# Antibody mutations against a winged helix-turn-helix protein

The target is a winged helix-turn-helix domain-containing protein from Actinomycetes.

Target sequence (residues cited without a prefix): MRTKAPALFPVFRSGAVARILALLCLHPTEQYSLADISRLTDVPSGTVHREVSRLVGADILDETYVGRTRLVRMNRDHPAADPLTRLVEVVLGPATIIGEEFSQISGAVKVLIFGSWAARHHGEAGHQPHDVDVLVVGDVRRTEMYKAADRSQDRLGIDVNPTMRSLAEWEDGSDRLVSEIKARPWLDVTPALEET

Starting antibody Fv (heavy chain H: and light chain L:, each numbered sequentially): VH: QVQLQQSGPELVRPGVSVKISCKGSGYTFTDFNMHWVKQSHAKSLEWIGVFYPEEGETNYNQKFKGRATMTVDKSSSTAYMELARLTSEDSAIYYCARNSPFFIFIFSMAYWGQGTSVTVSS VL: DIVLTQSPASLAVSLGQRATISCRASESDNRLFKKKFNWFQQKPGQPPKLLISAASNRESGVPARFIGSGSGTDFSLNIHPVEEDDTAMYFCQQSFSDSKTFGGGTKLEIK

Nothing here is measured: every structure and every effect on binding is a model's prediction.

## The rim of the site and CDR-L3

Round 1 puts glutamate in place of H:Asp31 and isoleucine in place of L:Asn30, for a predicted loss against the starting design, which remains the incumbent. Both positions only graze the target, before and after. Elsewhere, H:Glu54 loses its hydrogen bond to the Ala16 backbone and H:Phe103 leaves Leu187, so the cost may be indirect.

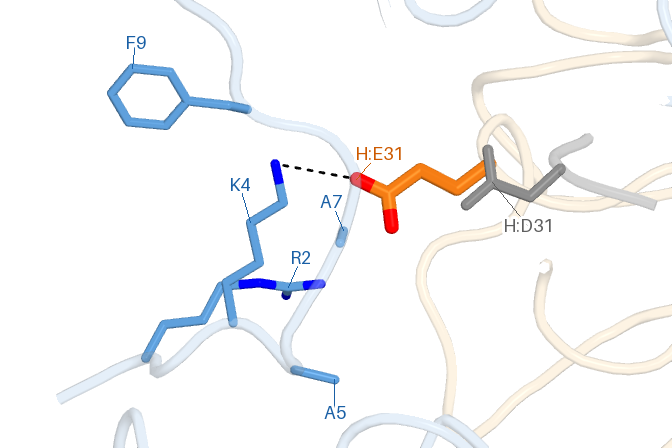
Glutamate in place of H:Asp31 near target Lys4, Ala7 and Phe9, with the old side chain gray, the new one orange and target residues blue. Throughout, dashed lines are the polar contacts of just the one model drawn; a bond that most other predictions lack is treated as absent in the text.

Round 2, with isoleucine in place of H:Tyr27 and asparagine in place of L:Phe96, is computed to be strongly unfavorable. The variant has no reliable binding geometry. H:Tyr27 makes no lasting target contact, whereas L:Phe96 lies against Arg39 and hydrogen-bonds to it through its own backbone. Losing that ring is a plausible cause, though H:Tyr27 could also support its loop.

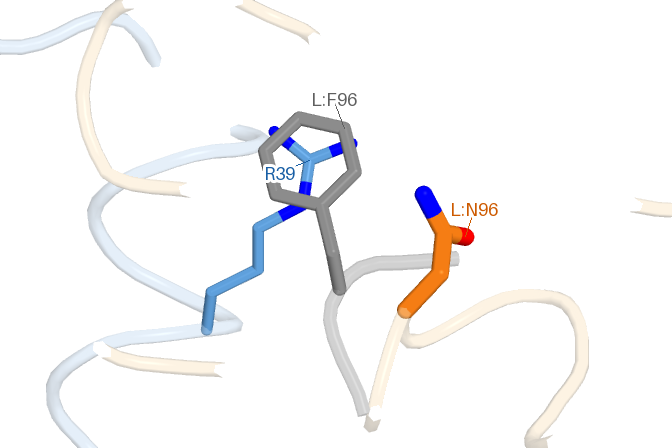
Asparagine in place of L:Phe96 beside target Arg39, with the variant overlaid on the earlier design's pose.

Round 3 tries leucine in place of H:Ile106 and isoleucine in place of L:Phe96, and gives a far poorer predicted binder. Again the complex cannot be modelled with confidence. H:Ile106 has no steady contact to lose, which points toward L:Phe96: a branched aliphatic group may be a poor substitute for a flat ring against arginine.

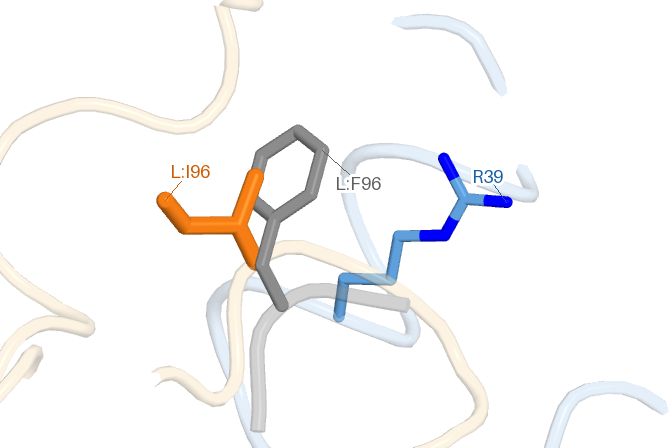
Isoleucine in place of L:Phe96, next to target Arg39.

## Polar contacts and their surroundings

In round 4, arginine in place of H:Glu55 and histidine in place of L:Asn30 leave predicted binding about level, and the incumbent stays. H:Glu55 forms a salt bridge with Arg19 and rests on Pro44 and Thr47; arginine gives these up and brings positive charge close to Arg50. New hydrogen bonds, from L:His30 to Asp36 and from the H:Asp31 backbone to Arg19, may compensate.

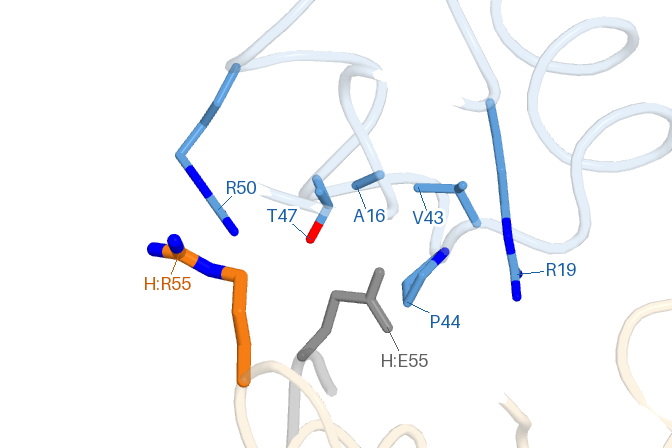
Arginine in place of H:Glu55, among target Arg19, Pro44, Thr47 and Arg50.

Round 5 brings tryptophan in place of H:Asn33 and serine in place of L:Asn30, a large predicted loss. No dependable pose emerges. H:Asn33 hydrogen-bonds to both the side chain and backbone of Asp42, an arrangement a bulky indole is unlikely to reproduce. L:Asn30 only skims Asp36, making it the less likely cause.

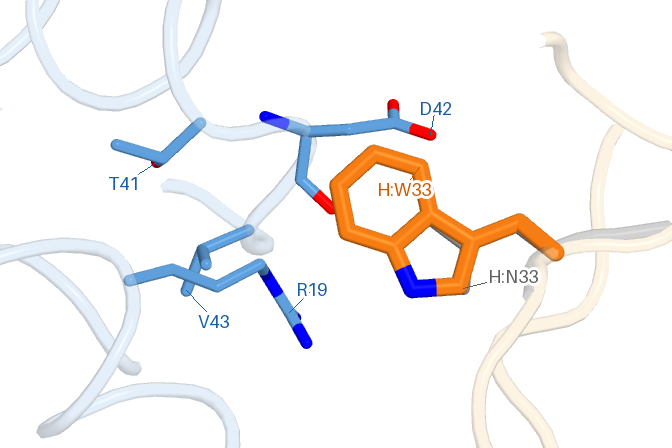
Tryptophan in place of H:Asn33 near target Thr41, Asp42 and Val43, with the variant superposed on the earlier design's pose.

Leucine in place of H:Glu57 and arginine in place of L:Lys34, in round 6, are predicted to diminish binding sharply. The antibody's placement becomes uncertain. H:Glu57 lies on Pro44, hydrogen-bonds to Thr47 and pairs with Arg50, and leucine can supply neither polar interaction. L:Lys34 merely brushes Glu195, although its replacement may contribute.

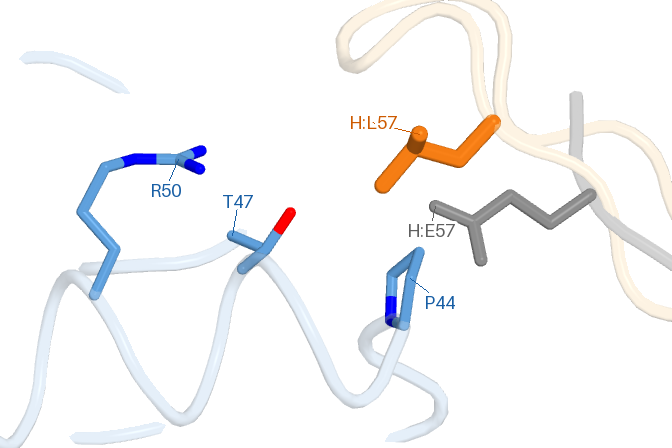
Leucine in place of H:Glu57, facing target Pro44, Thr47 and Arg50.

Round 7 combines phenylalanine in place of H:Tyr111 with isoleucine in place of L:Lys34, and is computed to be highly unfavorable. Neither new residue holds a target contact, and the old ones offer little, so local contacts do not explain the result. The antibody settles differently: H:Tyr52 gains a hydrogen bond to Asp42, while H:Asn33 and H:Glu54 lose theirs to the backbones of Asp42 and Ala16, respectively.

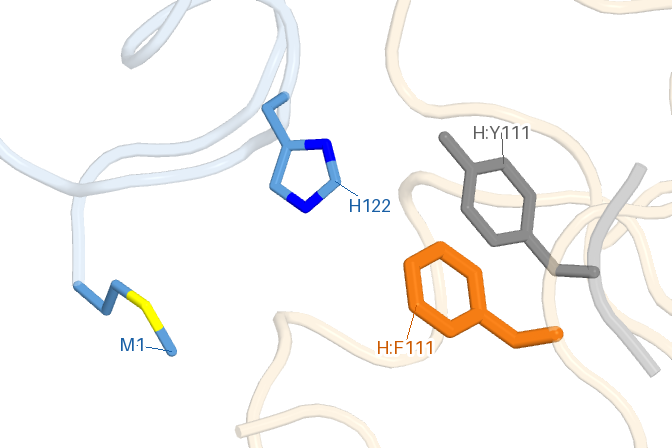
Phenylalanine in place of H:Tyr111, shown with target Met1 and His122.

## The light-chain loops and CDR-H2

Round 8 introduces tyrosine in place of L:Lys36 and lysine in place of L:Asn57. The result is a better predicted binder and becomes the incumbent. L:Tyr36 keeps the lysine's packing and backbone hydrogen bond at Arg39 and also bonds to the Leu40 backbone, while removing a positive charge from beside an arginine. L:Lys57 reaches the target where asparagine does not, forming a salt bridge with Asp188 and a hydrogen bond to the Thr190 backbone. Nearby, L:Arg58 pairs with Glu171. Either mutation, or both, could account for the gain.

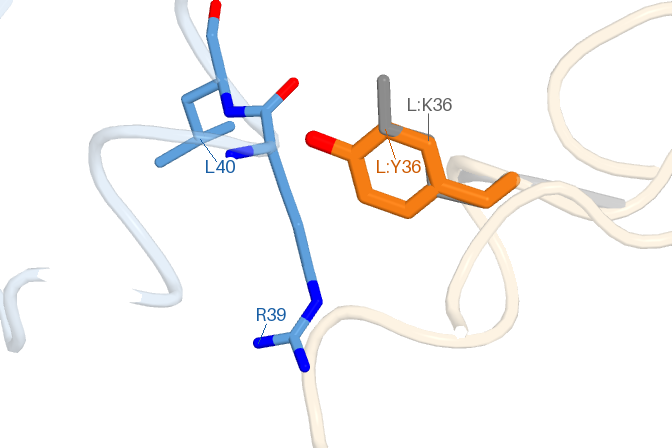
Tyrosine in place of L:Lys36 by target Arg39 and Leu40, with the old binder overlaid on the new pose.

In round 9, proline in place of H:Gly26 and leucine in place of L:Lys35 are predicted to boost binding, and both are carried forward. H:Pro26, like the glycine, only grazes the area around Gly123. L:Leu35 trades the lysine's contact with Leu40 for one with Ala192, a suitably nonpolar partner. H:Phe103 leaves His121 and gains Val189, and H:Ile104 meets Ala95, so better hydrophobic packing is a possible explanation.

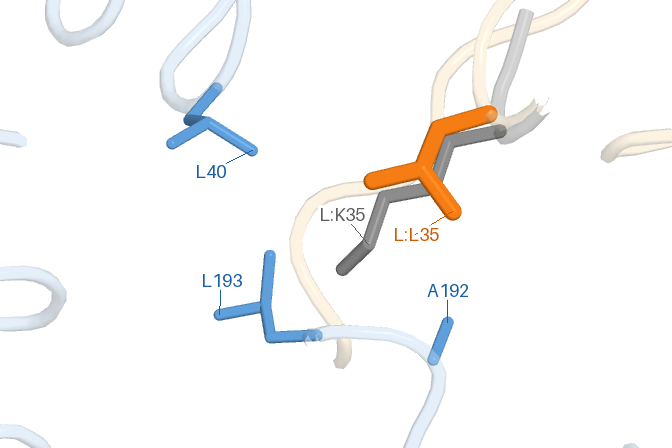
Leucine in place of L:Lys35, among target Leu40, Ala192 and Leu193.

Round 10 tests tryptophan in place of H:Glu57 and asparagine in place of L:Arg31, with a steep predicted loss. The model finds no trustworthy arrangement. L:Arg31 has only a glancing contact with Glu30, while tryptophan, like leucine earlier, removes the carboxylate serving Thr47 and Arg50. Together these rounds suggest that hydrophobic bulk cannot replace that acid.

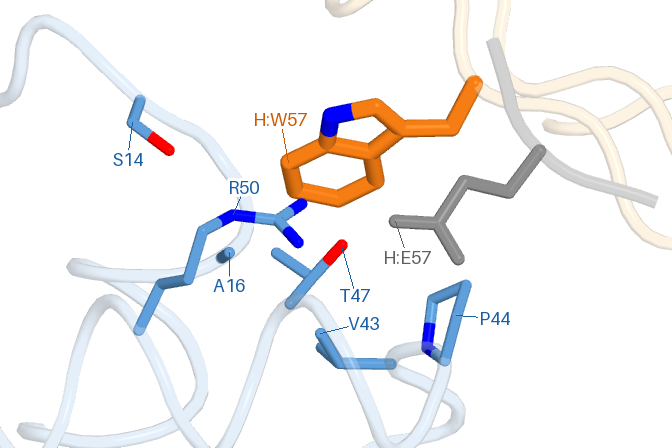
Tryptophan in place of H:Glu57, near target Pro44, Thr47 and Arg50.

Round 11, with leucine in place of H:Ile106 and methionine in place of L:Leu32, yields a poorer predicted binder. H:Leu106 touches Ala192 as isoleucine does in the incumbent, and L:Met32 keeps the Asp36 contact while adding Leu40. These contacts offer no explanation for the decline. The pose survives H:Leu106 here, adding to the suspicion that L:Phe96 matters in round 3.

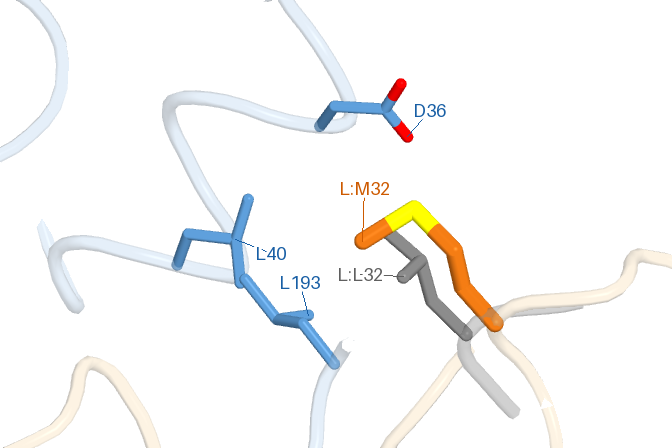
Methionine in place of L:Leu32, with target Asp36, Leu40 and Leu193.

## CDR-H3 and the neighboring loops

Leucine in place of H:Phe107 and arginine in place of L:Leu35 make round 12 a predicted loss. The phenylalanine spans Leu40, Thr41 and Asp42, but the smaller leucine reaches only Asp42. L:Arg35 leaves Ala192 for Leu40 and a salt bridge with Glu194. Meanwhile H:Phe103 loses Leu187 and Val189, and H:Ile104 loses Ala95; the new ion pair apparently cannot repay the lost packing.

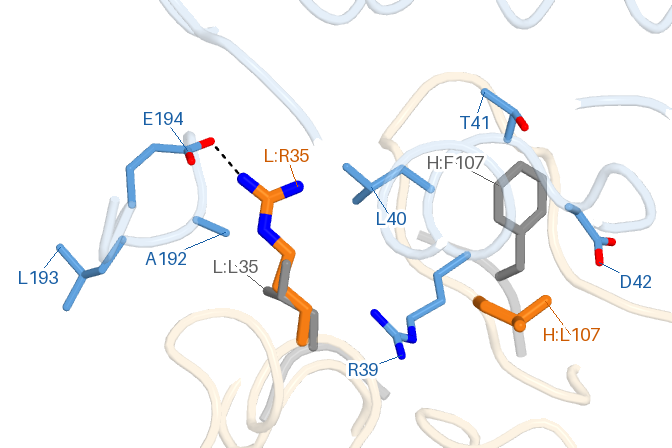
Leucine in place of H:Phe107 and arginine in place of L:Leu35, with target Leu40, Thr41, Asp42, Ala192 and Glu194.

Round 13 places phenylalanine in place of H:Ile104 and leucine in place of L:Phe96, which is computed to be unfavorable. Both keep their partners: Ala95 and Val189 for H:Phe104, and Arg39 for L:Leu96. The ring is therefore not essential for contact with Arg39. The cost may lie elsewhere, as L:Tyr36 swaps its hydrogen bond to the Leu40 backbone for one to Asp36, and L:Arg58 parts from Glu171.

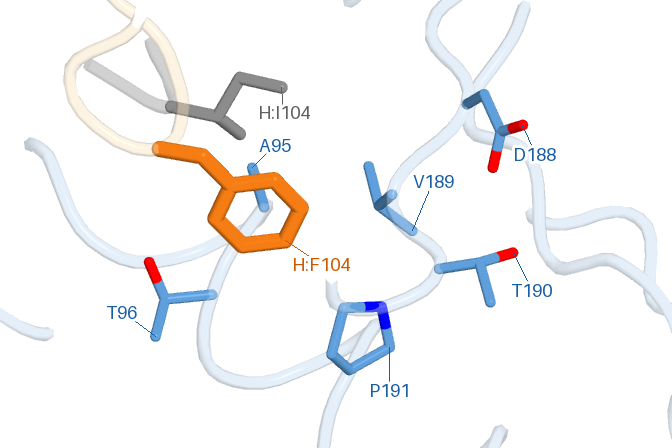
Phenylalanine in place of H:Ile104, near target Ala95, Thr96 and Val189.

For round 14, phenylalanine in place of L:Leu35 and histidine in place of L:Tyr36 are predicted to diminish binding. L:Phe35 extends from Ala192 to Leu193, and L:Arg31 gains a salt bridge with Glu30. The shorter L:His36 still lies against Arg39 but lacks tyrosine's hydrogen bonds to the Arg39 and Leu40 backbone. That loss, along with H:Ile104 leaving Ala95, may outweigh the additions.

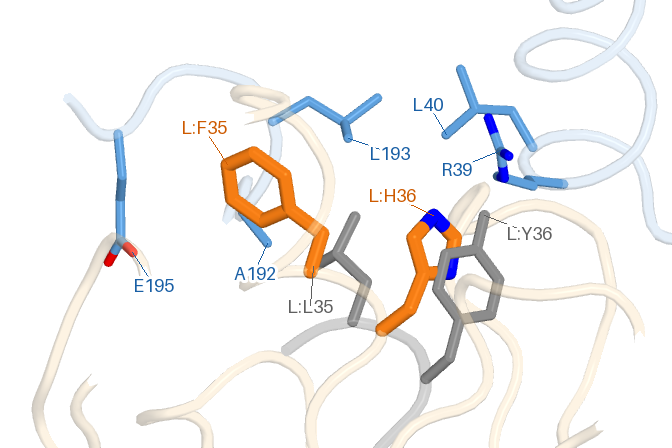
Phenylalanine in place of L:Leu35 and histidine in place of L:Tyr36, with target Arg39, Leu40, Ala192 and Leu193.

Round 15 has glycine in place of H:Phe102 and arginine in place of L:Leu35, and is a much poorer predicted binder. The ring's packing against Arg19 and Ala22 disappears, leaving a backbone hydrogen bond to Arg2, and L:Arg35 again moves to Leu40. The binding geometry changes, with H:Phe103 going from Leu187 and Val189 to Leu92, and H:Ile104 from Ala95 to Leu23. Glycine probably both removes an anchor and loosens the loop.

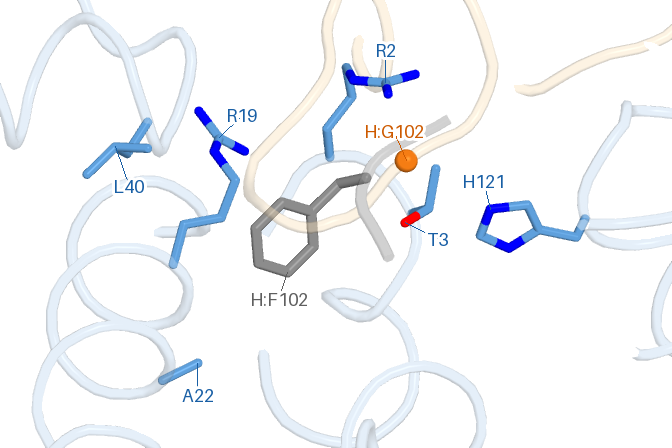
Glycine in place of H:Phe102, shown with target Arg2, Arg19 and Ala22.

Round 16 sets tyrosine in place of H:Phe103 and leucine in place of H:Ile104, a predicted gain that makes it the incumbent. H:Tyr103 keeps Ala95 and Leu187 and exchanges Val189 for His121, a reasonable neighbor for a more polar ring. H:Leu104 holds Ala95 and Val189 and adds Thr96, suggesting that the pair fits this surface better. L:Lys57 gains a hydrogen bond to the Asp188 backbone. The gain comes although H:Glu55 loses its salt bridge with Arg19 and H:Tyr111 its hydrogen bond to His122.

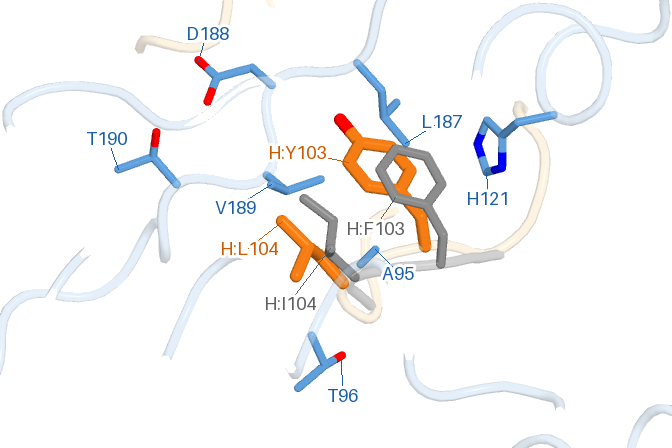
Tyrosine in place of H:Phe103 and leucine in place of H:Ile104, among target Ala95, Thr96, His121, Leu187 and Val189.

In round 17, methionine in place of H:Tyr52 and leucine in place of H:Phe105 are computed to be very unfavorable. The variant cannot be placed reliably on the target. H:Tyr52 rests on Pro44, and H:Phe105 sits against Ala22, Leu23, His27 and Leu40. Aliphatic side chains may cover these surfaces less well than rings, but the two effects cannot be separated.

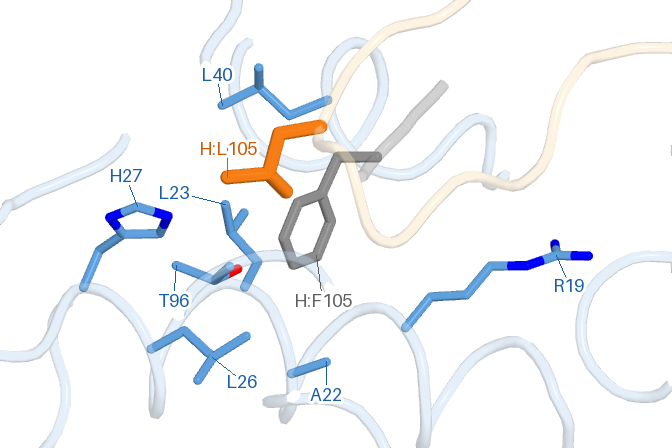
Leucine in place of H:Phe105, surrounded by target Ala22, Leu23, His27 and Leu40.

## The resulting antibody and what the target favors

The best design is that of round 16, a far better predicted binder than the start, with a confidently modelled interface. It carries H:Pro26, H:Tyr103, H:Leu104, L:Leu35, L:Tyr36 and L:Lys57.

Final sequence: VH: QVQLQQSGPELVRPGVSVKISCKGSPYTFTDFNMHWVKQSHAKSLEWIGVFYPEEGETNYNQKFKGRATMTVDKSSSTAYMELARLTSEDSAIYYCARNSPFYLFIFSMAYWGQGTSVTVSS VL: DIVLTQSPASLAVSLGQRATISCRASESDNRLFKLYFNWFQQKPGQPPKLLISAASKRESGVPARFIGSGSGTDFSLNIHPVEEDDTAMYFCQQSFSDSKTFGGGTKLEIK

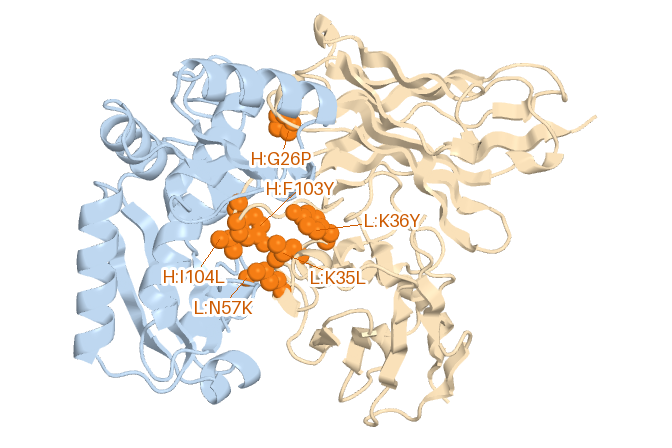
The whole final complex, with the target pale blue, the binder pale orange and side chains that differ from the start as orange spheres.

Because the mutations come in pairs, preferences at single positions are inferences. The predictions favor a hydrophobic, largely aromatic CDR-H3: H:Phe102 against Arg19 and Leu92, H:Phe105 by Ala22, Leu23, His27 and Leu40, and H:Phe107 over Thr41 and Asp42. H:Tyr103 and H:Leu104 suit the surface formed by Ala95, Thr96, His121, Leu187 and Val189.

Beside this core, they favor small hydrogen-bonding amides at H:Asn33 and H:Asn99 for Asp42, a ring at H:Tyr52 for Pro44, and an acid at H:Glu57 for Thr47 and Arg50. H:Glu54 bonds to the Gly15 and Ala16 backbone, while the salt bridge from H:Glu55 to Arg19 appears dispensable.

On the light chain, the modelled preference is for L:Tyr36 and L:Phe96 at Arg39, a medium-sized nonpolar L:Leu35 at Ala192, and positive charges at L:Lys57 and L:Arg58 facing Asp188 and Glu171.

The predictions argue against shrinking the CDR-H3 rings, replacing L:Phe96, putting hydrophobic bulk in place of H:Asn33 or H:Glu57, and trading nonpolar packing for a peripheral salt bridge. They also counsel care with residues that hardly contact the target, since changing only such positions can still weaken predicted binding.